# Design review: an antibody Fv against a DUF4440 domain-containing protein

Target, a DUF4440 domain-containing protein: MAYMQIADHLKSLEERLLDPNIRRDSNAVASQLTDDFVEFGSSGRVFDKATILEDLKAEPPHPASLLSDFKTRELAPNVVLATYKATRRNAAGELIGQSWRSSIWTLINGQWQITFHQGTPIPAAPMPTTPNPPAPQK

Starting Fv (numbered sequentially along each chain, with H: for heavy, L: for light and no prefix for the target): VH: QVQLVQSGAEVKKPGASVKVSCKGSGYTFTDSYIHWVRQAPGQRLEWIGEINVGKGTTRYNQKFKGRVTLTVDISASTAYMELSSLRSEDTAVYYCARILLTEWYLDIWGQGTLVTVSS VL: DVVMTQSPLSLPVTPGEPASISCRSSQSAEGSRHYIFFNWYLQKPGQSPQLLIYGAKNRDSGVPDRFSGSGSGTDFTLKISRVEAEDVGVYYCMQLSKLPYTFGQGTKVEIK

In silico complex, binder last:
Amino acid sequence: MAYMQIADHLKSLEERLLDPNIRRDSNAVASQLTDDFVEFGSSGRVFDKATILEDLKAEPPHPASLLSDFKTRELAPNVVLATYKATRRNAAGELIGQSWRSSIWTLINGQWQITFHQGTPIPAAPMPTTPNPPAPQK
Amino acid sequence: QVQLVQSGAEVKKPGASVKVSCKGSGYTFTDSYIHWVRQAPGQRLEWIGEINVGKGTTRYNQKFKGRVTLTVDISASTAYMELSSLRSEDTAVYYCARILLTEWYLDIWGQGTLVTVSS
Amino acid sequence: DVVMTQSPLSLPVTPGEPASISCRSSQSAEGSRHYIFFNWYLQKPGQSPQLLIYGAKNRDSGVPDRFSGSGSGTDFTLKISRVEAEDVGVYYCMQLSKLPYTFGQGTKVEIK
């Protein structure tokens, strides 16, 4: 597989892990994580594989995060650093947060798995001074 | 306008069952989960469970598992909560509320249904 | 179960003055990928609960800007910058990060 095809493949795997429907699927998520997986979440919380799988079972629905600025760099044979921006919006399309993300992917028995993930929050832009509109009359 | 309209108040004896309905209008009913929440007099709100309207899949508060059944009739845009083996402690106002498939908050609530369990 | 503890449970306020309500969650309300599954609701007298703040900080459509939410992890705050008579009722926090989903005890806001 050409290096550019690997980058596209890893991008699609990252996008799957941002999809709320995939996140509730314990088997799908577990198949993409190494047994020693660790995440340093952007809130400062630390997750191991067992913790993240249990938390994802309880997770309510939410919009899928949008991935942009996806880049890869080969660190060693079968070891790839992926970096990207994740953008979160509510159902009305309003921005609720952004973060820089990094993952270390390893190829194990023909399957790409994440061994490490880290998020860093991107500070929000200053809020406009315009007040929120009133609720619709019911 | 989006609304959830619940069935009327019920008076039941201990050991009986009650089935509360929740009819949605003004939106595509299958685009939501319907959650059930109760409030006993002077007590906090208590989550009972949820049903994915489109798929029919459920999650229950373990406290009620075995006594509560959530169902939906998609053609009638109506969700149902059935609670069996009623006790006096089940006296409460029962609410339905929706979460859209892409959200994590209960944005529209039904008016509530008072269920009174007394001997 | 995750225990949500509100303080104070009763809050008499003078119109025009600020009010602050805290809610502590016994476990973090933050999920992987930094969603905050924590909301505030207001139940006005004789009404069903209504959404005020979702994701700890985001006002629902039509909620006046005198309401603001803050916090992360286990500690959350709802502030009303200038209380109005229409703000009376019981305020509830809710977490949706762990099953079963749970609410706080409620904070009754009254005009004194």
């Amino acid at each position: 597989m050409a290096y550019m095809q690997i980058a596209d493949h890893l991008k699609s795997l990252e996008e799957r892990l941002l999809d709320p429907n995939i996140r509730r699927d314990s088997n799908a998520v577990a198949s993409q994580l190494t047994d020693d997986f660790v995440e340093f979440g952007s809130s400062g919380r630390v997750f191991d594989k067992a913790t993240i799988l249990e938390d994802l079972k309880a997770e309510p629905p939410h919009p899928a995060s949008l991935l942009s600025d996806f880049k890869t760099r080969e660190l060693a044979p079968n070891v790839v650093l992926a970096t990207y921006k994740a953008t979160r919006r509510n159902a009305a399309g309003e921005l609720i947060g952004q973060s820089w993300r990094s993952s270390i992917w390893t190829l194990i028995n023909g399957q790409w798995q994440i061994t490490f993930h880290q998020g860093t929050p991107i500070p929000a832009a200053p809020m406009p001074t315009t007040p929120n509109p009133p609720a619709p009359q019911k | 306008q989006v609304q959830l309209v619940q069935s009327g108040a019920e008076v039941k004896k201990p050991g009986a069952s009650v089935k509360v309905s929740c009819k949605g209008s003004g939106y595509t009913f299958t685009d939501s989960y319907i959650h059930w929440v109760r409030q006993a007099p002077g007590q906090r709100l208590e989550w009972i469970g949820e049903i994915n309207v489109g798929k029919g899949t459920t999650r229950y508060n373990q406290k009620f598992k075995g006594r509560v059944t959530l169902t939906v009739d998609i053609s009638a845009s109506t969700a149902y909560m059935e609670l069996s083996s009623l006790r006096s402690e089940d006296t409460a106002v029962y609410y339905c509320a929706r979460i859209l498939l892409t959200e994590w908050y209960l944005d529209i609530w039904g008016q509530g249904t008072l269920v009174t369990v007394s001997s | 179960d995750v225990v949500m503890t509100q303080s104070p449970l009763s809050l008499p306020v003078t119109p025009g003055e600020p009010a602050s309500i805290s809610c502590r969650s016994s476990q973090s309300a933050e999920g992987s990928r930094h969603y905050i599954f924590f909301n505030w609701y207001l139940q006005k007298p004789g009404q069903s609960p209504q959404l005020l703040i979702y994701g700890a900080k985001n006002r629902d459509s039509g909620v006046p800007d005198r309401f603001s939410g803050s916090g992360s992890g286990t500690d959350f705050t709802l502030k009303i910058s200038r209380v109005e008579a229409e703000d009376v009722g019981v305020y509830y926090c809710m977490q949706l990060s762990k099953l079963p989903y749970t609410f706080g005890q409620g904070t009754k806001v009254e005009i004194k």

All structures and effects on binding described here come from computational prediction, and none has been measured in a laboratory.

## Variant 1: L:S61Y

With L:S61Y in place, the binder is predicted to match its parent, the starting Fv. L:Ser61 in CDR-L2 has no steady contact with the target, whereas the tyrosine lies against Pro133, Pro134 and Pro136. Aromatic rings pair well with prolines, but these belong to the target's C-terminal tail, which may be too mobile to reward the contact. The serine stays.

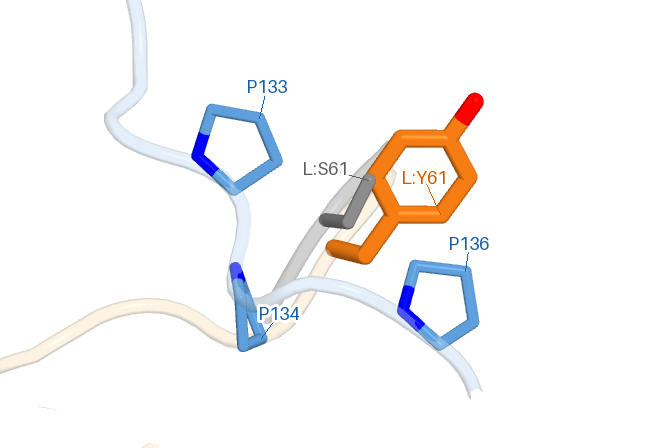
L:S61Y beside Pro133, Pro134 and Pro136, with the old side chain in gray, the new one in orange and target residues in blue. Here and below, any dashes link polar atoms that lie close in one sampled model; the text counts only contacts that most of the models share.

## Variant 2: L:S97K

L:S97K gives what is predicted to be a far poorer binder than the parent. L:Ser97 in CDR-L3 only grazes Asp55 and Ala58. The lysine variant cannot be placed reliably on the target, so no new contacts are available to explain the result. One possibility is excess positive charge, since the neighboring L:Lys98 already sits close to Arg45. The mutation is dropped.

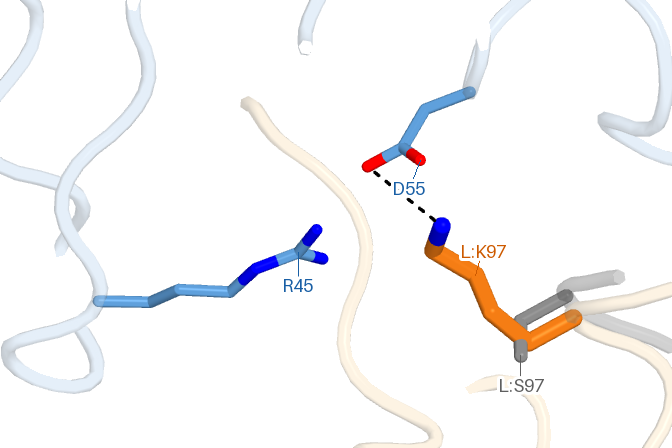
L:S97K with target residues Arg45 and Asp55.

## Variant 3: L:H34D

Swapping in L:H34D is expected to make the Fv a far stronger binder. L:His34 in CDR-L1 rests against Ser42 and Arg88, with a hydrogen bond from its backbone to Arg88. The aspartate instead forms a salt bridge with target Arg101 and hydrogen bonds to Ser99 and to both the side chain and backbone of Ser42. A compact carboxylate probably suits this cluster of hydroxyls and positive charge much better than a mostly neutral imidazole. This variant becomes the parent.

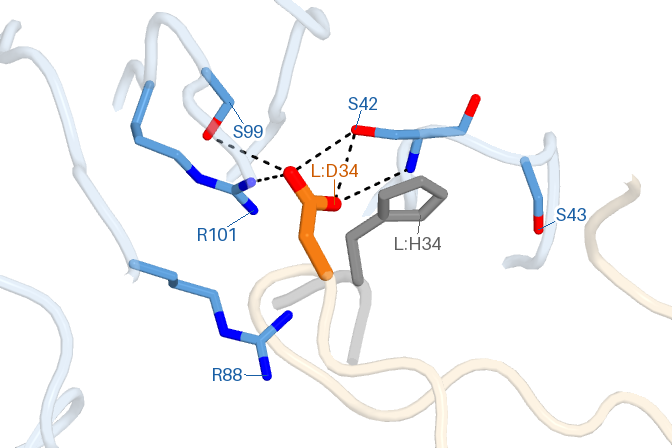
L:H34D among target residues Ser42, Ser43, Arg88, Ser99 and Arg101.

## Variant 4: L:Y101R

For L:Y101R, predicted binding is up. Both tyrosine and arginine at this CDR-L3 position donate a hydrogen bond to the backbone of Ala58. Elsewhere, L:Ser32 gains contact with Phe47 and L:Glu30 loses its packing against Ser43.

The preserved hydrogen bond does not itself explain the gain. Ala58 lies at the end of a helix, however, where exposed carbonyls may favor a positively charged donor. L:Y101R is carried forward.

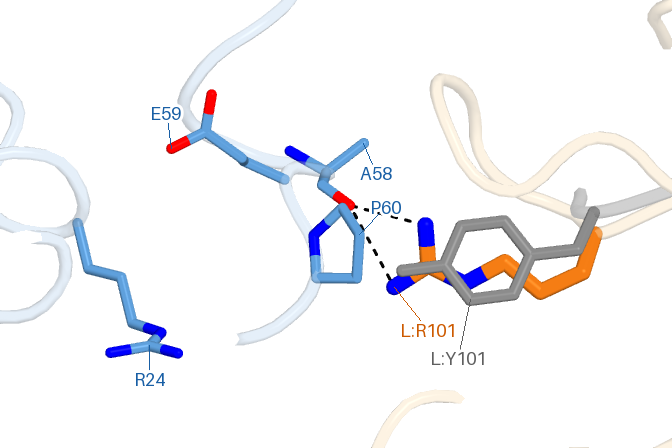
L:Y101R near target residues Arg24, Ala58, Glu59 and Pro60.

## Variant 5: L:Y35F and L:R101S

With L:Y35F and L:R101S in place, the binder is predicted to underperform the parent by a wide margin. In CDR-L1, phenylalanine keeps the tyrosine's contacts with His62 and Arg88 and touches Pro63, but gives up hydrogen bonds to Ser65 and the Pro63 backbone. In CDR-L3, L:Ser101 loses the bond to Ala58 and finds no steady partner. H:Ile99 and L:Leu96 also lose their packing against Pro61 and Pro60, respectively.

The short serine may loosen the hold on this whole stretch of the target, although the pair does not separate the two effects. Neither mutation is kept.

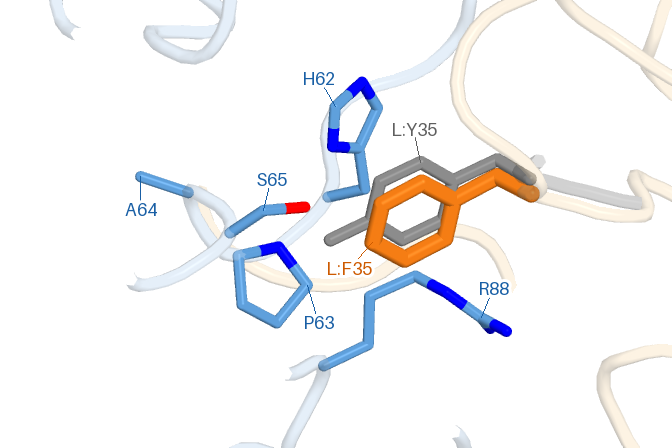
L:Y35F with target residues His62, Pro63, Ala64, Ser65 and Arg88.

## Variant 6: H:L101S

H:L101S yields a binder computed to be on par with the parent. H:Leu101 in CDR-H3 only brushes Pro61 and His62, and the serine retains a slight contact with Pro61. L:Leu96 loses its packing against Pro60. The heavy-chain leucine seems to bury too little target surface for its removal to matter. The parent is unchanged.

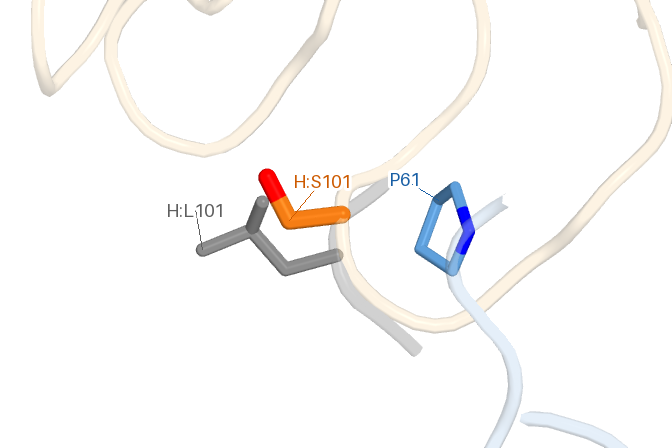
H:L101S next to target residue Pro61.

## Variant 7: L:Y35L and L:S97A

Swapping in L:Y35L and L:S97A is predicted to leave the Fv a stronger binder. L:Leu35 still lies against His62 and Arg88, without the tyrosine's hydrogen bonds to Pro63 and Ser65. L:Ala97 skims Asp55 and Ala58 much as the serine does. L:Glu30 gains packing against Ser43 and Phe47, while L:Arg33 loses a salt bridge to Glu39.

The tyrosine's hydrogen bonds thus appear dispensable, which casts suspicion on L:R101S in variant 5. A smaller hydrophobic residue may let CDR-L1 settle more closely, but neither mutation can take the credit alone. Both enter the parent.

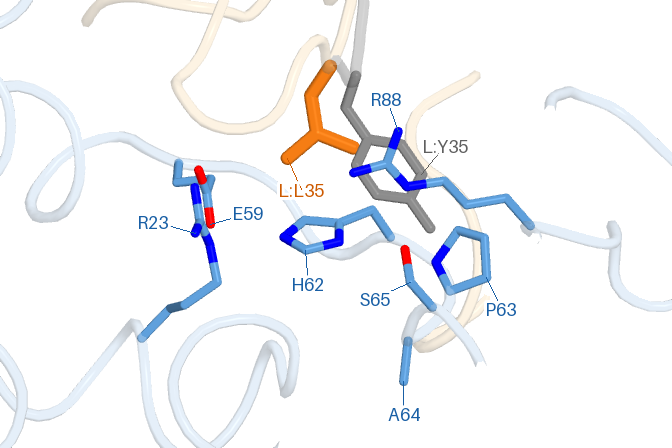
L:Y35L with nearby target residues including His62, Pro63, Ser65 and Arg88.

## Variant 8: H:Y33I and L:R33G

The prediction for H:Y33I with L:R33G is that binding is down. In CDR-H1, isoleucine preserves the tyrosine's contact with Pro61. The change in CDR-L1 is more extensive. L:Arg33 lies against Leu17, Leu18 and His117, forms a salt bridge with Glu14, and hydrogen bonds to Tyr84 and His117, while its backbone bonds to Glu39 and Arg88. Glycine retains only the bond to Arg88.

L:Glu30 also loses contacts with Gly41, Ser42 and Phe47, and H:Lys55 approaches the like-charged Arg24. Emptying the arginine's pocket is the likelier cause, though it is not isolated here. Both mutations are discarded.

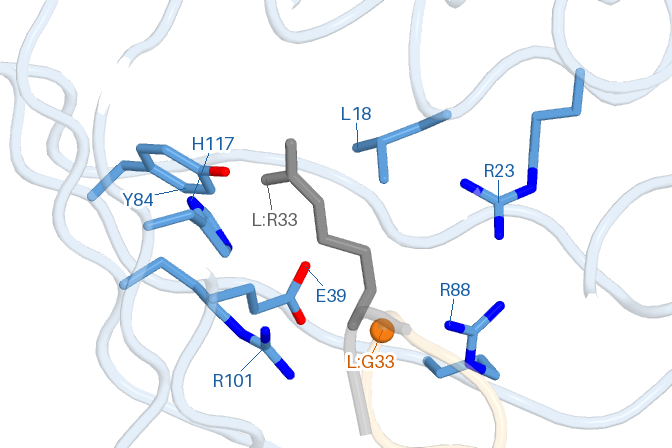
L:R33G among target residues Leu18, Arg23, Glu39, Tyr84, Arg88, Arg101 and His117.

## Variant 9: L:L96A

With L:L96A in place, the binder is expected to match the parent. L:Leu96 in CDR-L3 sits against Pro60, whereas alanine scarcely reaches Pro60 or Ala58. H:Trp104 gains a backbone-to-backbone hydrogen bond with Pro61, and L:Glu30 loses its packing against Ser43. Either the leucine contributes little or the new bond offsets its loss. The parent keeps leucine.

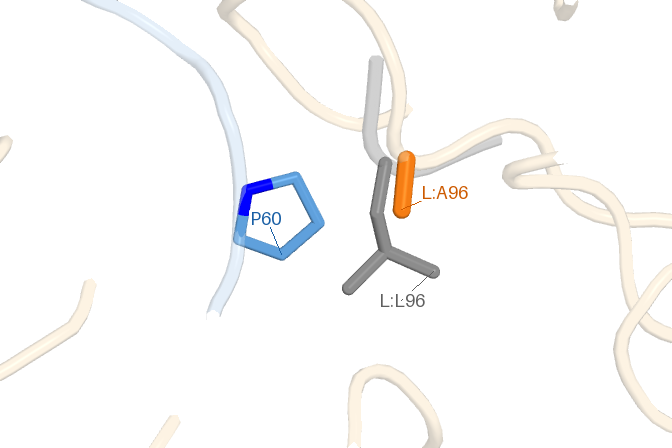
L:L96A beside target residue Pro60.

## Variant 10: L:G31P

L:G31P makes for a poorer predicted binder than the parent. L:Gly31 in CDR-L1 has only a glancing contact with Phe47, and proline adds an equally faint one with Glu59. L:Asp34 gains a hydrogen bond to Ser99, but L:Glu30 loses its contacts with Gly41 and the Ser42 backbone, and H:Glu103 loses its bond to the Ala91 backbone. Proline's ring restricts the backbone and may prevent the loop shape that glycine allows. The glycine stays.

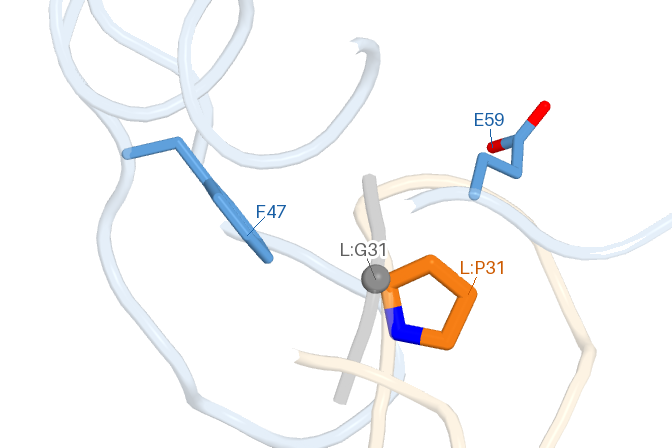
L:G31P with target residues Phe47 and Glu59.

## Variant 11: H:I99S and L:R33Y

Swapping in H:I99S and L:R33Y is predicted to leave an about equally good binder. In CDR-H3, serine reduces the isoleucine's packing against Pro61 to a light touch, while H:Trp104 gains a backbone hydrogen bond to that proline. L:Tyr33 fits against Leu18, Arg101 and His117 and keeps the backbone bonds to Glu39 and Arg88. The Glu14 salt bridge and the hydrogen bonds to Tyr84 and His117 disappear, as does the bond from L:Ser32 to Glu39.

Tyrosine may compensate by filling the pocket without placing positive charge near target Arg23 and Arg101, although the two mutations could also mask each other. Neither is adopted.

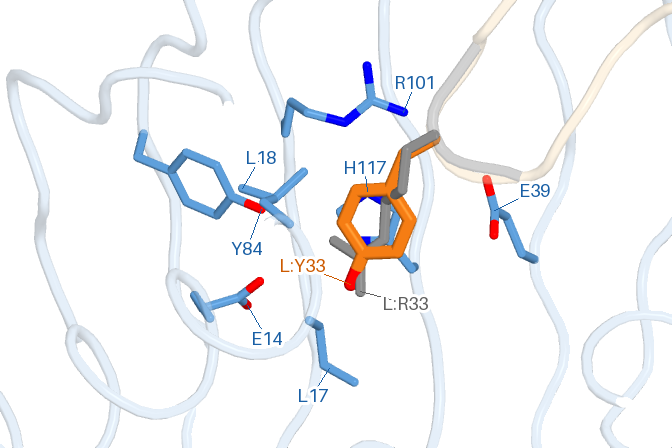
L:R33Y among target residues Glu14, Leu17, Leu18, Glu39, Tyr84, Arg101 and His117.

## Variant 12: L:L99A

For L:L99A, computed binding is flat. L:Leu99 in CDR-L3 leans on Ala58, which the shorter alanine hardly reaches, and L:Glu30 picks up a hydrogen bond to Ser42. Packing against so small a target side chain probably contributes little. The leucine is retained.

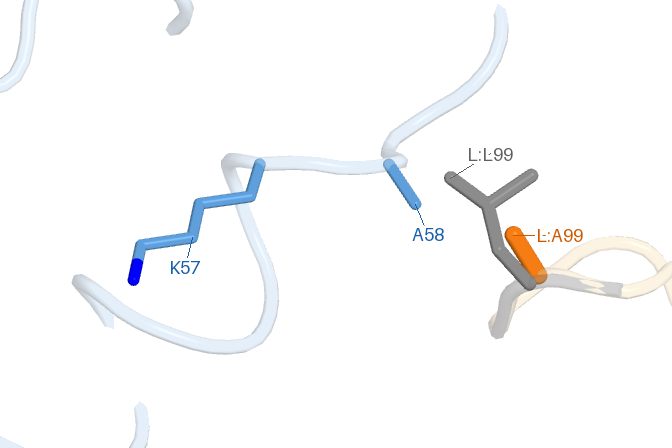
L:L99A near target residues Lys57 and Ala58.

## Variant 13: L:G31Y

With L:G31Y in place, the binder is predicted to underperform the parent. Where glycine merely grazes Phe47, tyrosine lies against Asp55 and Glu59 and hydrogen bonds to both their backbones. L:Arg33 is no longer close to Arg23, and L:Asp34 loses its bond to the Ser42 backbone.

The added contacts seem to come at the cost of shifting CDR-L1. Together with the proline result, this suggests that glycine's small size or backbone freedom positions its neighbors. The mutation is dropped.

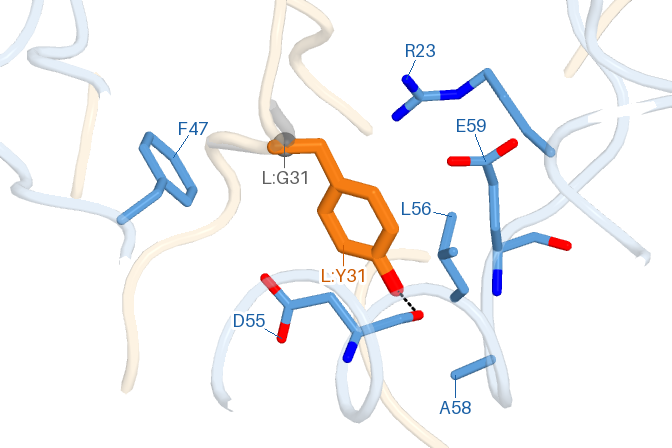
L:G31Y with target residues Arg23, Phe47, Asp55, Leu56, Ala58 and Glu59.

## Variant 14: L:R33E

L:R33E gives what is expected to be a poorer binder than the parent. Glutamate turns the like-charge pairing with Arg23 into a salt bridge and keeps the backbone bond to Arg88. However, it sits near the negative Glu39 and loses the arginine's contacts with Glu14, Leu17, Leu18, Tyr84 and His117. L:Glu30 loses contacts with Gly41 and Ser42, and H:Glu103 loses its hydrogen bond to Ala91.

Across arginine, tyrosine, glycine and glutamate, filling the space by Leu18 and His117 appears to matter more than pairing with Arg23. The arginine stays.

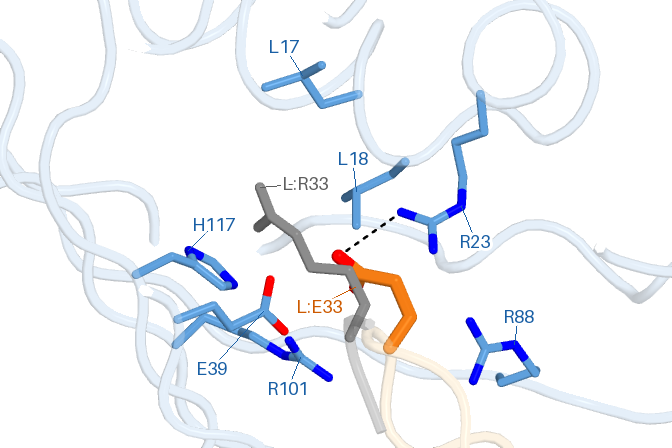
L:R33E among target residues Leu17, Leu18, Arg23, Glu39, Arg88, Arg101 and His117.

## Variant 15: L:A97M

Swapping in L:A97M is predicted to leave the binder about as good as the parent. Methionine reaches far enough to rest against Asp55, which alanine only skims. L:Glu30 gains a hydrogen bond to Ser42 and loses contact with Phe47. A long neutral side chain seems to fit, pointing to charge as lysine's problem in variant 2, although the parents differ. The alanine is kept.

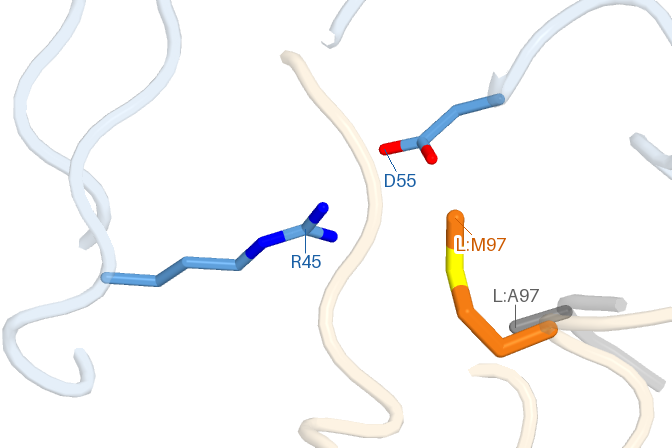
L:A97M with target residues Arg45 and Asp55.

## Variant 16: H:L100W

The prediction for H:L100W is that binding is flat. H:Leu100 in CDR-H3 makes marginal contact with Pro61, and tryptophan only brushes Pro61 and Ala91. The extra bulk apparently finds little target surface to bury. The parent stands.

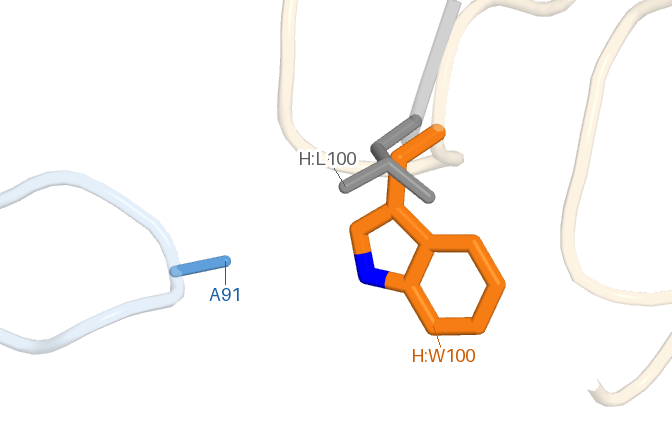
H:L100W near target residue Ala91.

## The best design

Variant 7 is the best design, carrying L:H34D, L:Y35L, L:S97A and L:Y101R with an unchanged heavy chain. It is predicted to bind far better than the starting Fv, and its interface is modelled with confidence.

Final sequence: VH: QVQLVQSGAEVKKPGASVKVSCKGSGYTFTDSYIHWVRQAPGQRLEWIGEINVGKGTTRYNQKFKGRVTLTVDISASTAYMELSSLRSEDTAVYYCARILLTEWYLDIWGQGTLVTVSS VL: DVVMTQSPLSLPVTPGEPASISCRSSQSAEGSRDLIFFNWYLQKPGQSPQLLIYGAKNRDSGVPDRFSGSGSGTDFTLKISRVEAEDVGVYYCMQLAKLPRTFGQGTKVEIK

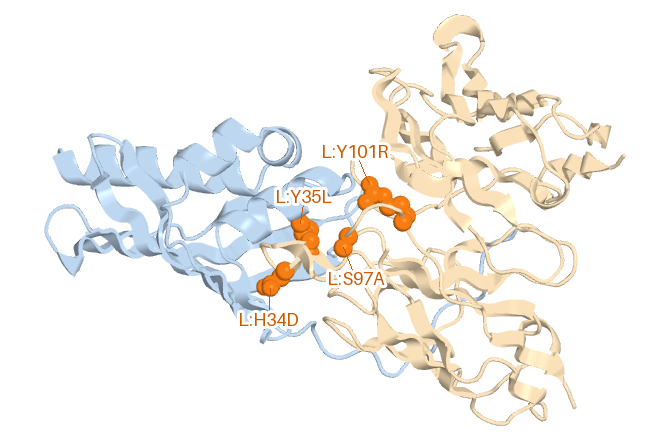
The whole final complex, with the target in pale blue, the binder in pale orange and the side chains that differ from the start as orange spheres.

## What this target wants from a binder

The predictions favor an interface anchored by CDR-L1. The clearest preference is for a small acidic side chain, L:Asp34, facing target Ser42 and Arg101. L:33 calls for a large residue that reaches Leu18 and His117: arginine, or possibly tyrosine. L:Gly31 appears to preserve the loop's fit, and leucine suffices at L:35 against His62 and Arg88.

In CDR-L3, the predictions favor L:Arg101 as a donor to the Ala58 backbone, along with a neutral residue at L:97. H:Trp104 and L:Phe37 cover the target loop around Pro60 and His62, though no variant tests them. Single mutations at L:61, L:96, L:99, H:100 and H:101 leave predicted binding about level.

The changes to avoid, on these predictions, are lysine at L:97, proline or tyrosine at L:31 and glutamate at L:33. Glycine at L:33 and serine at L:101 also look unfavorable, although each is seen only alongside a second mutation.